Interviewer: The target is a FeoA family protein from Archaeoglobales, possibly one domain of it. What chemical problem does this site pose?

Designer: Its strands set positively charged arginines beside hydrophobic side chains, so a binder must accommodate both at close quarters. All structures and changes in binding here are computed predictions, unconfirmed by measurement.

Interviewer: The target sequence is: MSLTPLALMKEGSRGIVASIAGGRGAHRNLEDLGIVAGKEIRVIRNSGGAVLVAVNGTRLVVGRGLAMKVMVDAEQKN

The starting antibody Fv, numbered sequentially along each chain, is: VH: EVKLEESGGGLVQPGGSMKLSCAASGFTDKNYFMDWVRQSPEKGLEWVAEILDSNNPNAIHYAESVKGRFTVSRDDSKSSVYLQMNSLRAEDTGIYYCSGSIFDYWGQGTLVTVSA VL: QVVLTQSPGIMSASPGEKVTITCSASSSVLLMYWFQQKPGTSPKLWIYSTSNLASGVPARFRGSGSGTSYSLTISRMEAEDAATYYCQQYGRSSATFGGGTKLEIK

How does heavy-chain Asp29Asn + Phe33Lys look for binding?

Designer: Asp29 forms salt bridges with target Arg14 and Arg42, while Phe33 rests on target Arg42, Ile44 and Ala54. The outlook is very poor: predicted binding deteriorates sharply, with no reliable docking. Removing a negative charge and adding a positive one near arginines probably hurts, though neither substitution is isolated.

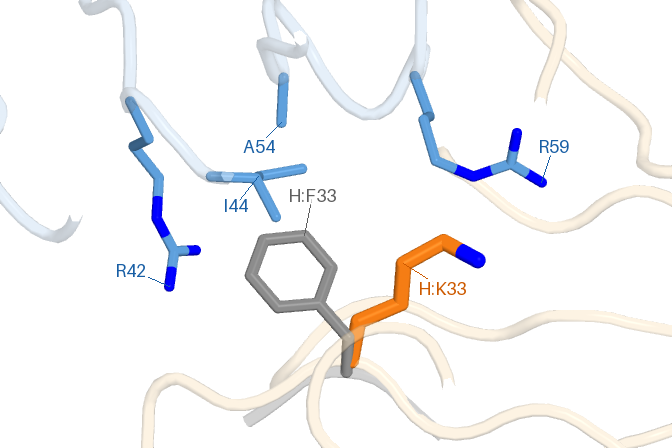
Heavy-chain Phe33Lys overlaid on the earlier pose near target Arg42, Ile44, Ala54 and Arg59, with the old side chain gray, the new orange and target residues blue. Dashes in these pictures mark polar contacts in a single prediction; some don't hold up in repeat predictions, and the text doesn't count them.

Interviewer: Would you expect light-chain Tyr48Phe to loosen the binder's hold?

Designer: This framework tyrosine only grazes target Glu11, Arg45 and Ser47. No, the predicted hold is about unchanged, and Tyr48 stays. Phenylalanine still brushes Arg45 and Ser47, suggesting the hydroxyl contributes little.

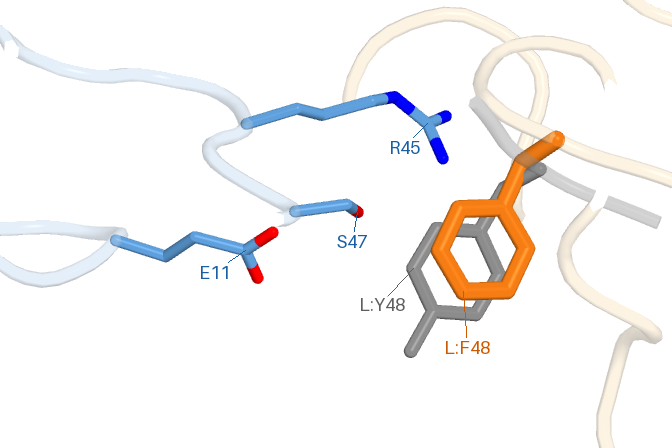
Light-chain Tyr48Phe beside target Glu11, Arg45 and Ser47.

Interviewer: Does heavy-chain Ile102Thr undermine what the running best already does well?

Designer: Ile102, in CDR-H3, lies against target Ile44 and Arg59. No, the prediction builds on it, and this becomes the running best. Threonine keeps both contacts and adds a hydrogen bond to Arg59. A small polar side chain apparently suits this boundary between hydrophobic surface and charge.

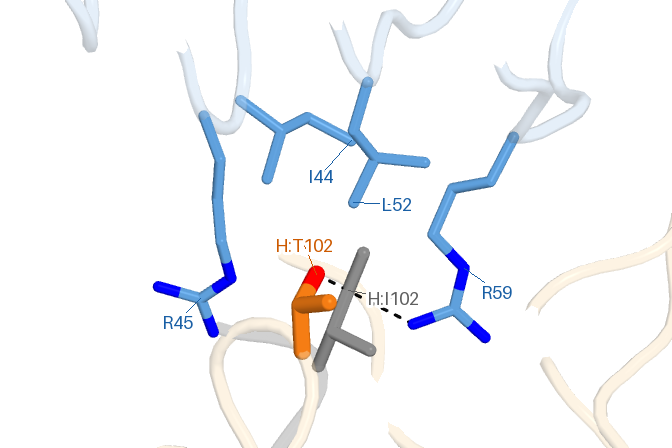
Heavy-chain Ile102Thr among target Ile44, Arg45, Leu52 and Arg59.

Interviewer: How does heavy-chain Asn31Asp + light-chain Ser93Gly look?

Designer: Asn31 makes a backbone hydrogen bond to target Arg42, and Ser93 pairs backbone to backbone with target Arg59. Very promising: predicted binding improves greatly, and both substitutions carry forward.

Those bonds persist, and Asp31 adds a salt bridge to target Arg14. Heavy-chain Asn56 and Asn58 gain hydrogen bonds to target Asn56 and Thr58 respectively, and light-chain Arg92 reaches target Leu60. Charge pairing and glycine's flexibility may both help, but their shares are unknown.

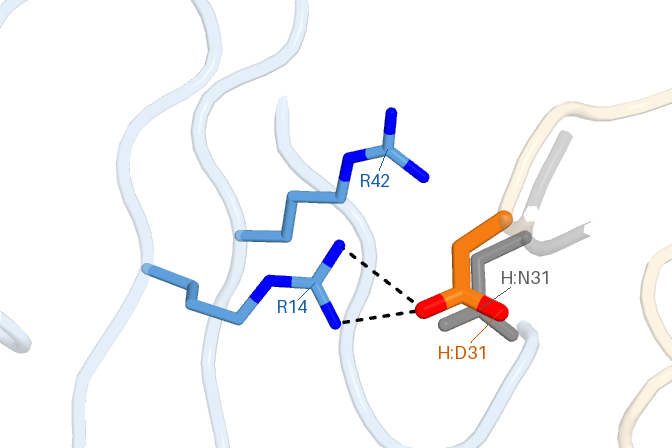
Heavy-chain Asn31Asp beside target Arg14 and Arg42.

Interviewer: Would you expect heavy-chain Phe33Ile to loosen the hold?

Designer: Phe33, in CDR-H1, now covers target Ile44, Ala54, Gly57 and Arg59. No, the modelled hold is much the same, so Phe33 remains. Isoleucine retains Ile44 and Arg59. The hydrogen bonds from heavy-chain Asn56 and Asn58 disappear, but heavy-chain Leu52 settles against target Thr58 and Arg59, perhaps compensating.

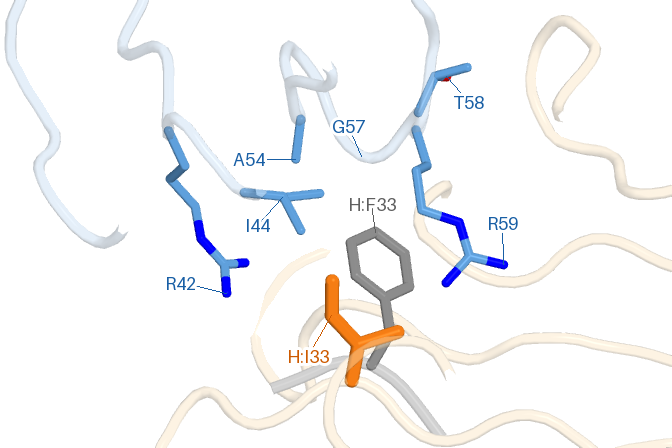
Heavy-chain Phe33Ile with target Ile44, Ala54, Gly57 and Arg59.

Interviewer: Does heavy-chain Asp31Gln + Asp35Tyr undermine the running best?

Designer: Asp31 bonds to target Arg14 and Arg42, and Asp35 forms a salt bridge with target Arg59. Yes, the prediction undermines it badly, and the pair is dropped. Gln31 only skims its arginines, Tyr35 finds no stable partner, and heavy-chain Thr102 loses Arg59. Giving up two charge pairs is the likely cost.

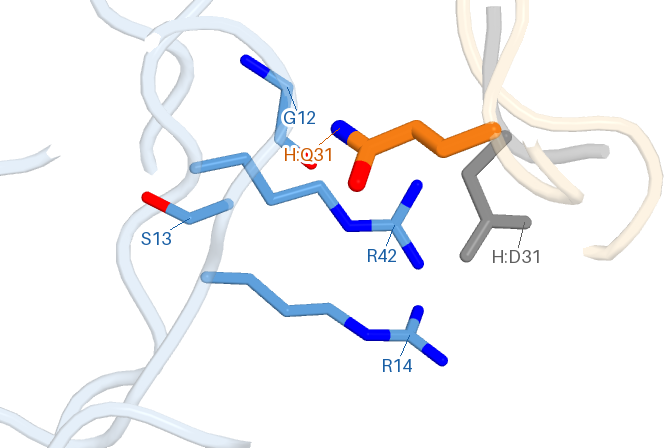
Heavy-chain Asp31Gln near target Arg14 and Arg42, with the old binder overlaid on the new pose.

Interviewer: How does heavy-chain Phe33Met + Asp104His look?

Designer: Phe33 covers the patch around target Ile44, and Asp104 makes a salt bridge with target Arg45. Poor; predicted binding deteriorates, so neither is kept. Met33 holds only Ile44, and His104 hardly reaches Arg45. A new backbone hydrogen bond from heavy-chain Ser101 to Arg45 seems insufficient to offset the lost charge pair and thinner packing.

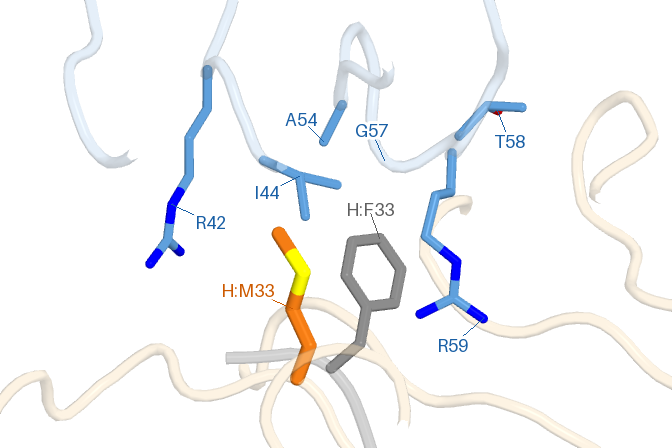
Heavy-chain Phe33Met with target Ile44, Ala54, Gly57 and Arg59.

Interviewer: Would you expect heavy-chain Asp31Arg + light-chain Leu31Lys to loosen the hold?

Designer: The aspartate pairs with target Arg14, and the leucine sits on target Ala50 and Val61. Yes, the predicted hold loosens greatly, and both are discarded. Arg31 finds a salt bridge to target Glu40 but puts positive charge beside Arg14, while Lys31 loses Val61. Repulsion and lost packing could both contribute.

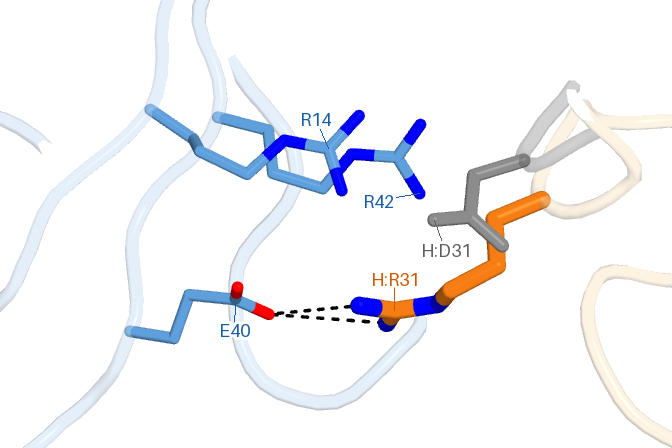
Heavy-chain Asp31Arg among target Arg14, Glu40 and Arg42.

Interviewer: Does heavy-chain Phe33Met + light-chain Gly93Thr undermine the running best?

Designer: Phe33 supplies hydrophobic packing, and Gly93 pairs with the backbone of target Arg59. Yes, predicted binding falls steeply, so the running best stands. Met33 retains target Ile44 and Arg59, but Thr93 loses the backbone pairing, and neighbouring light-chain Arg92 loses its hydrogen bond to target Leu33. A branched side chain may distort this stretch of CDR-L3, though methionine could share the cost.

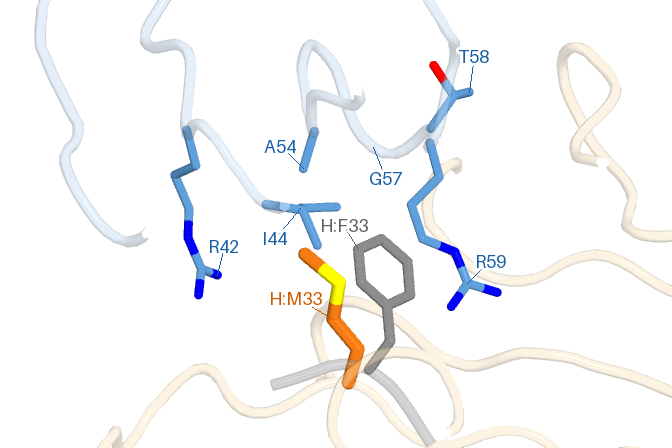
Heavy-chain Phe33Met near target Ile44, Ala54, Thr58 and Arg59.

Interviewer: How does heavy-chain Asp31Leu + Leu52Ile look?

Designer: Asp31 engages target Arg14 and Arg42, whereas Leu52 just brushes target Gly57. Poor; computed binding deteriorates, and the pair is set aside. Leu31 makes no lasting contact and Ile52 stays marginal, although heavy-chain Tyr32 gains packing against Arg42. The missing salt bridge is a plausible cause.

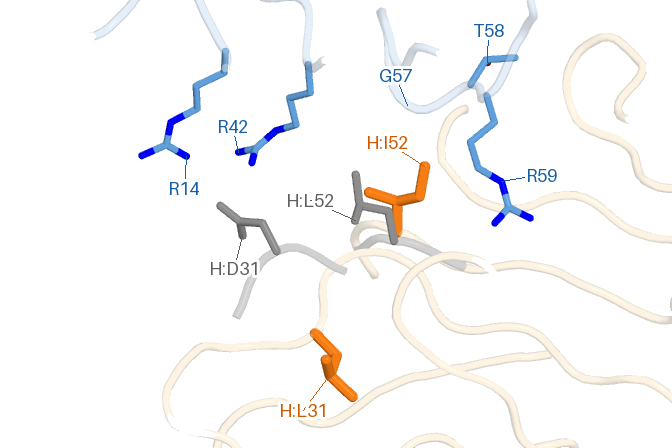
Heavy-chain Asp31Leu + Leu52Ile with target Arg14, Arg42, Gly57, Thr58 and Arg59.

Interviewer: Would you expect light-chain Leu30Ile + Leu31Phe to loosen the hold?

Designer: Both CDR-L1 leucines lie on target Ala50 and Val61. Yes, the modelled hold loosens greatly, so both leucines stay. Ile30 keeps only Val61, while Phe31 spreads across target Ser47, Ala50, Val51 and Val61. Light-chain Tyr33 loses target Arg45. The ring may displace its neighbours, but the contacts do not fully explain so large a drop.

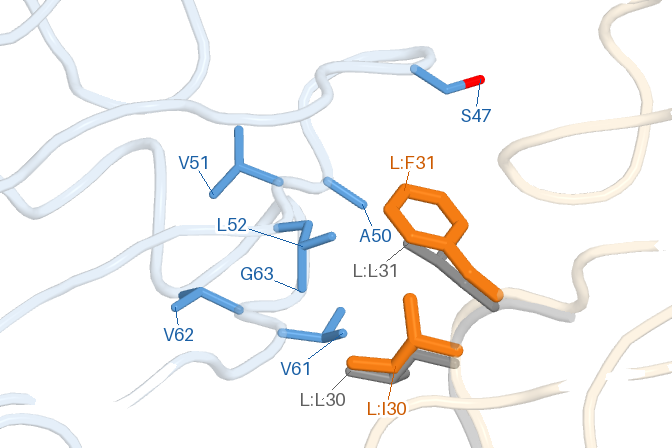
Light-chain Leu30Ile + Leu31Phe near target Ser47, Ala50, Val51 and Val61.

Interviewer: Does light-chain Gly91Tyr undermine the running best?

Designer: Gly91 is only in glancing contact with target Arg59 and Leu60. Yes, the prediction undermines it, and glycine remains. Tyrosine gains no steady partner, while light-chain Arg92 loses its hydrogen bond to target Leu33 and its packing against Leu60. Glycine probably permits the loop shape that positions Arg92.

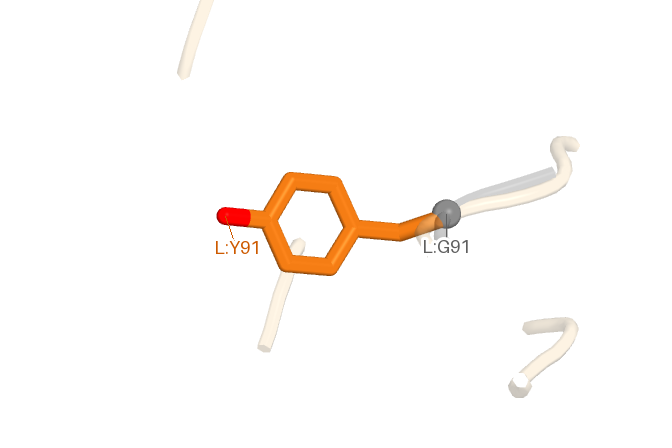
Light-chain Gly91Tyr, with no target residue close enough to be drawn.

Interviewer: How does heavy-chain Thr102Ser + light-chain Leu31Glu look?

Designer: Thr102 packs against target Ile44 and Arg59 and hydrogen-bonds to Arg59 and, through backbone, Arg45. Leu31 touches target Ala50 and Val61. Promising: predicted binding improves, making this the running best.

Ser102 sheds the packing but keeps both hydrogen bonds. Glu31 retains Val61 and forms no salt bridge. Light-chain Leu30 gains target Val62 and Gly63, and light-chain Tyr90 gains Val61, while some heavy-chain contacts lapse. Closer light-chain seating may explain the gain, though neither substitution can take sole credit.

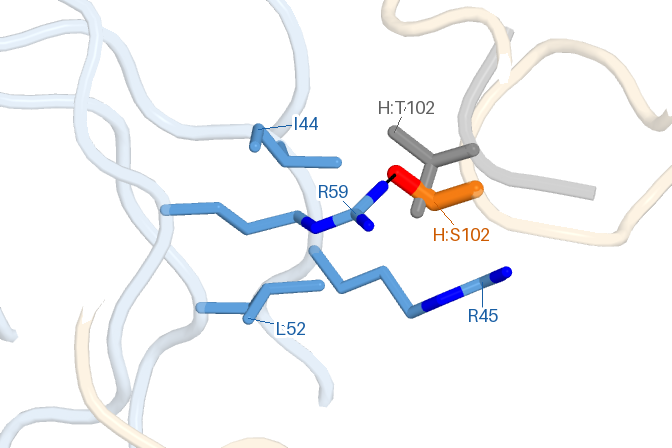
Heavy-chain Thr102Ser among target Ile44, Arg45, Leu52 and Arg59.

Interviewer: Would you expect light-chain Leu30Asp + Gly93Thr to loosen the hold?

Designer: Leu30 now spans target Val61, Val62 and Gly63, and Gly93 still pairs with target Arg59. Yes, the predicted hold loosens drastically, and neither carries forward. The model cannot place this variant with confidence. Charge on a hydrophobic patch and crowding at the backbone pairing are both possible causes.

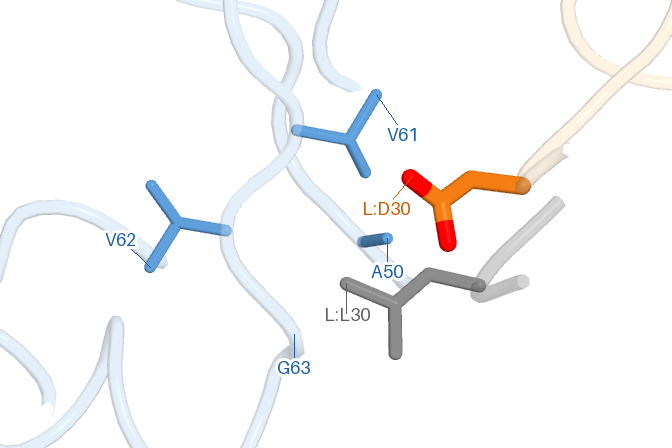
Light-chain Leu30Asp near target Ala50, Val61, Val62 and Gly63.

Interviewer: Does heavy-chain Leu52Arg + light-chain Gly93Trp undermine the running best?

Designer: Leu52 lightly touches target Arg42, Ala54 and Gly57, while Gly93 bonds to the backbone of target Arg59. Yes, severely in the prediction, so both are dropped. The binder shifts, and neither new residue holds a contact. Heavy-chain Asp31 loses its salt bridges to target Arg14 and Arg42, and heavy-chain Phe33 leaves target Ile44. Added bulk or charge probably prevents the earlier fit.

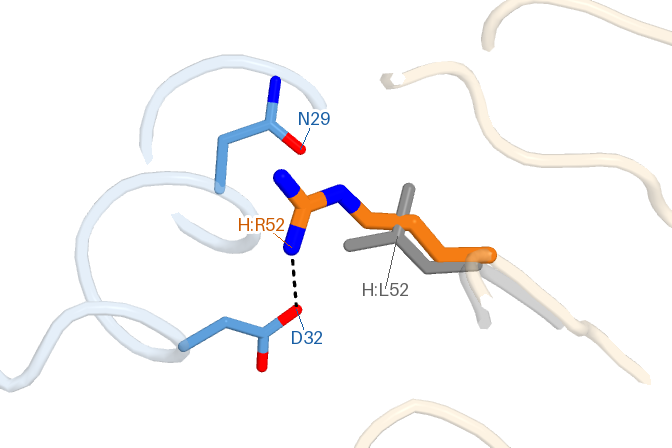
Heavy-chain Leu52Arg near target Asn29 and Asp32, with the old binder overlaid on the new pose.

Interviewer: How does heavy-chain Ser102Trp + light-chain Arg92Tyr look?

Designer: Ser102 hydrogen-bonds to target Arg45 and Arg59. Arg92 bonds to the backbone of target Asp32 and Leu33 and lies along Leu33 and Leu60. Very poor; predicted binding deteriorates sharply, and the running best stands. No dependable arrangement emerges. Tryptophan may be too large, and tyrosine is unlikely to reproduce arginine's hydrogen bonds.

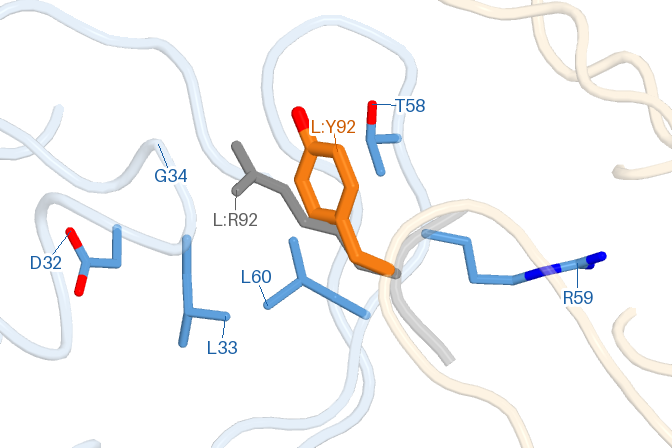
Light-chain Arg92Tyr near target Asp32, Leu33, Arg59 and Leu60.

Interviewer: Would you expect heavy-chain Ser102Arg alone to loosen the hold?

Designer: Serine sits between its hydrogen-bond partners, target Arg45 and Arg59. Yes, the computed hold loosens greatly, so serine stays. The variant's placement is uncertain, but a long, positive side chain between two arginines would probably bring both crowding and repulsion.

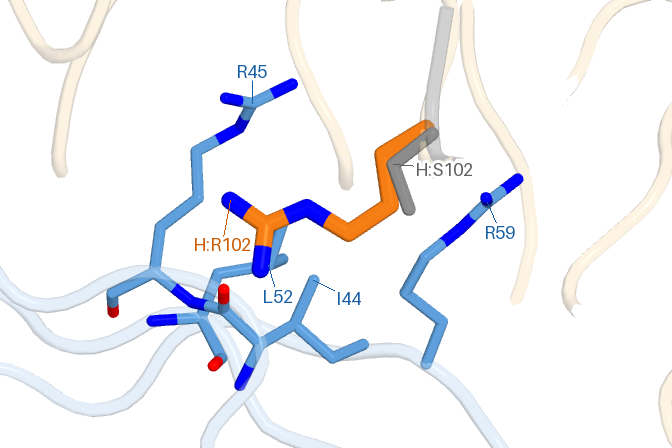
Heavy-chain Ser102Arg overlaid on the earlier pose among target Ile44, Arg45, Leu52 and Arg59.

Interviewer: Does light-chain Glu31Lys + Ser49Tyr undermine the running best?

Designer: Glu31 rests on target Val61, and Ser49 grazes target Arg45 and Ser47. Yes, predicted binding is far weaker, and neither is kept. There is no trustworthy complex to inspect. Lysine may suit this positive surface poorly, or tyrosine may crowd it.

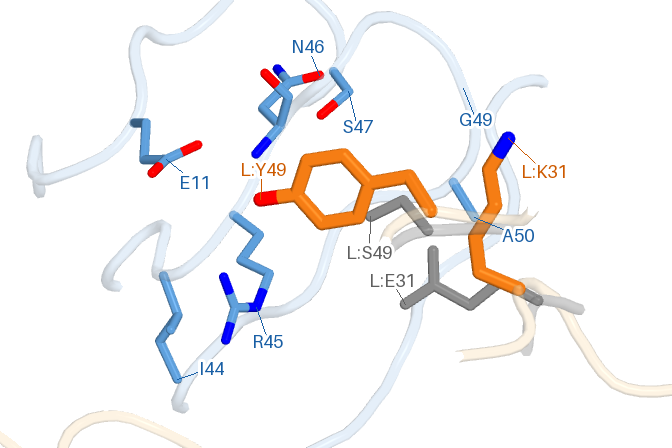
Light-chain Glu31Lys + Ser49Tyr overlaid on the earlier pose near target Arg45, Ser47 and Ala50.

Interviewer: Which design comes out best overall?

Designer: The one carrying heavy-chain Asn31Asp + Ile102Ser and light-chain Leu31Glu + Ser93Gly. Its interface is confidently modelled, and its predicted binding is far better than the starting design's.

Its sequence is: VH: EVKLEESGGGLVQPGGSMKLSCAASGFTDKDYFMDWVRQSPEKGLEWVAEILDSNNPNAIHYAESVKGRFTVSRDDSKSSVYLQMNSLRAEDTGIYYCSGSSFDYWGQGTLVTVSA VL: QVVLTQSPGIMSASPGEKVTITCSASSSVLEMYWFQQKPGTSPKLWIYSTSNLASGVPARFRGSGSGTSYSLTISRMEAEDAATYYCQQYGRGSATFGGGTKLEIK

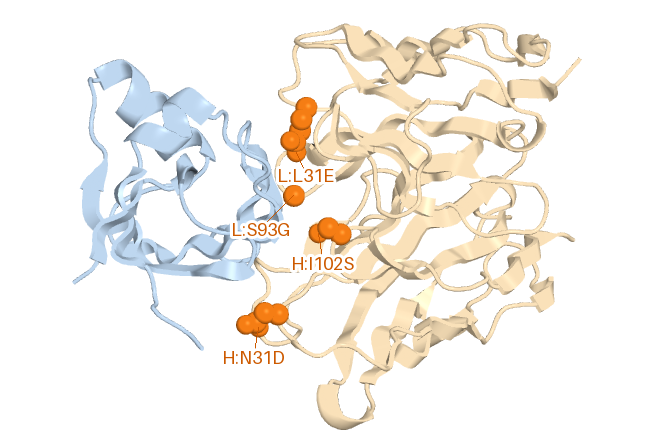
The final complex, with the target pale blue, the binder pale orange and side chains that differ from the start as orange spheres.

Interviewer: What does this target want from a binder?

Designer: The predictions favor acidic partners for its arginines: heavy-chain Asp31 for target Arg14 and Arg42, heavy-chain Asp35 and Glu50 for target Arg59, and heavy-chain Asp104 for target Arg45. Heavy-chain position 102 suits a small hydroxyl-bearing residue.

They also favor hydrophobic cover, with phenylalanine or isoleucine at heavy-chain 33 over target Ile44, and light-chain Leu30 and Tyr90 around target Val61. Light-chain 31 accepts glutamate there. In CDR-L3, glycines at 91 and 93 appear to support backbone pairing with target Arg59 and let light-chain Arg92 reach the helix at target Asp32 and Leu33.

The predictions argue against removing those acids, adding positive charge near the target's arginines, or placing bulk at heavy-chain 102 and light-chain 91 or 93, though many of these warnings rest on paired substitutions.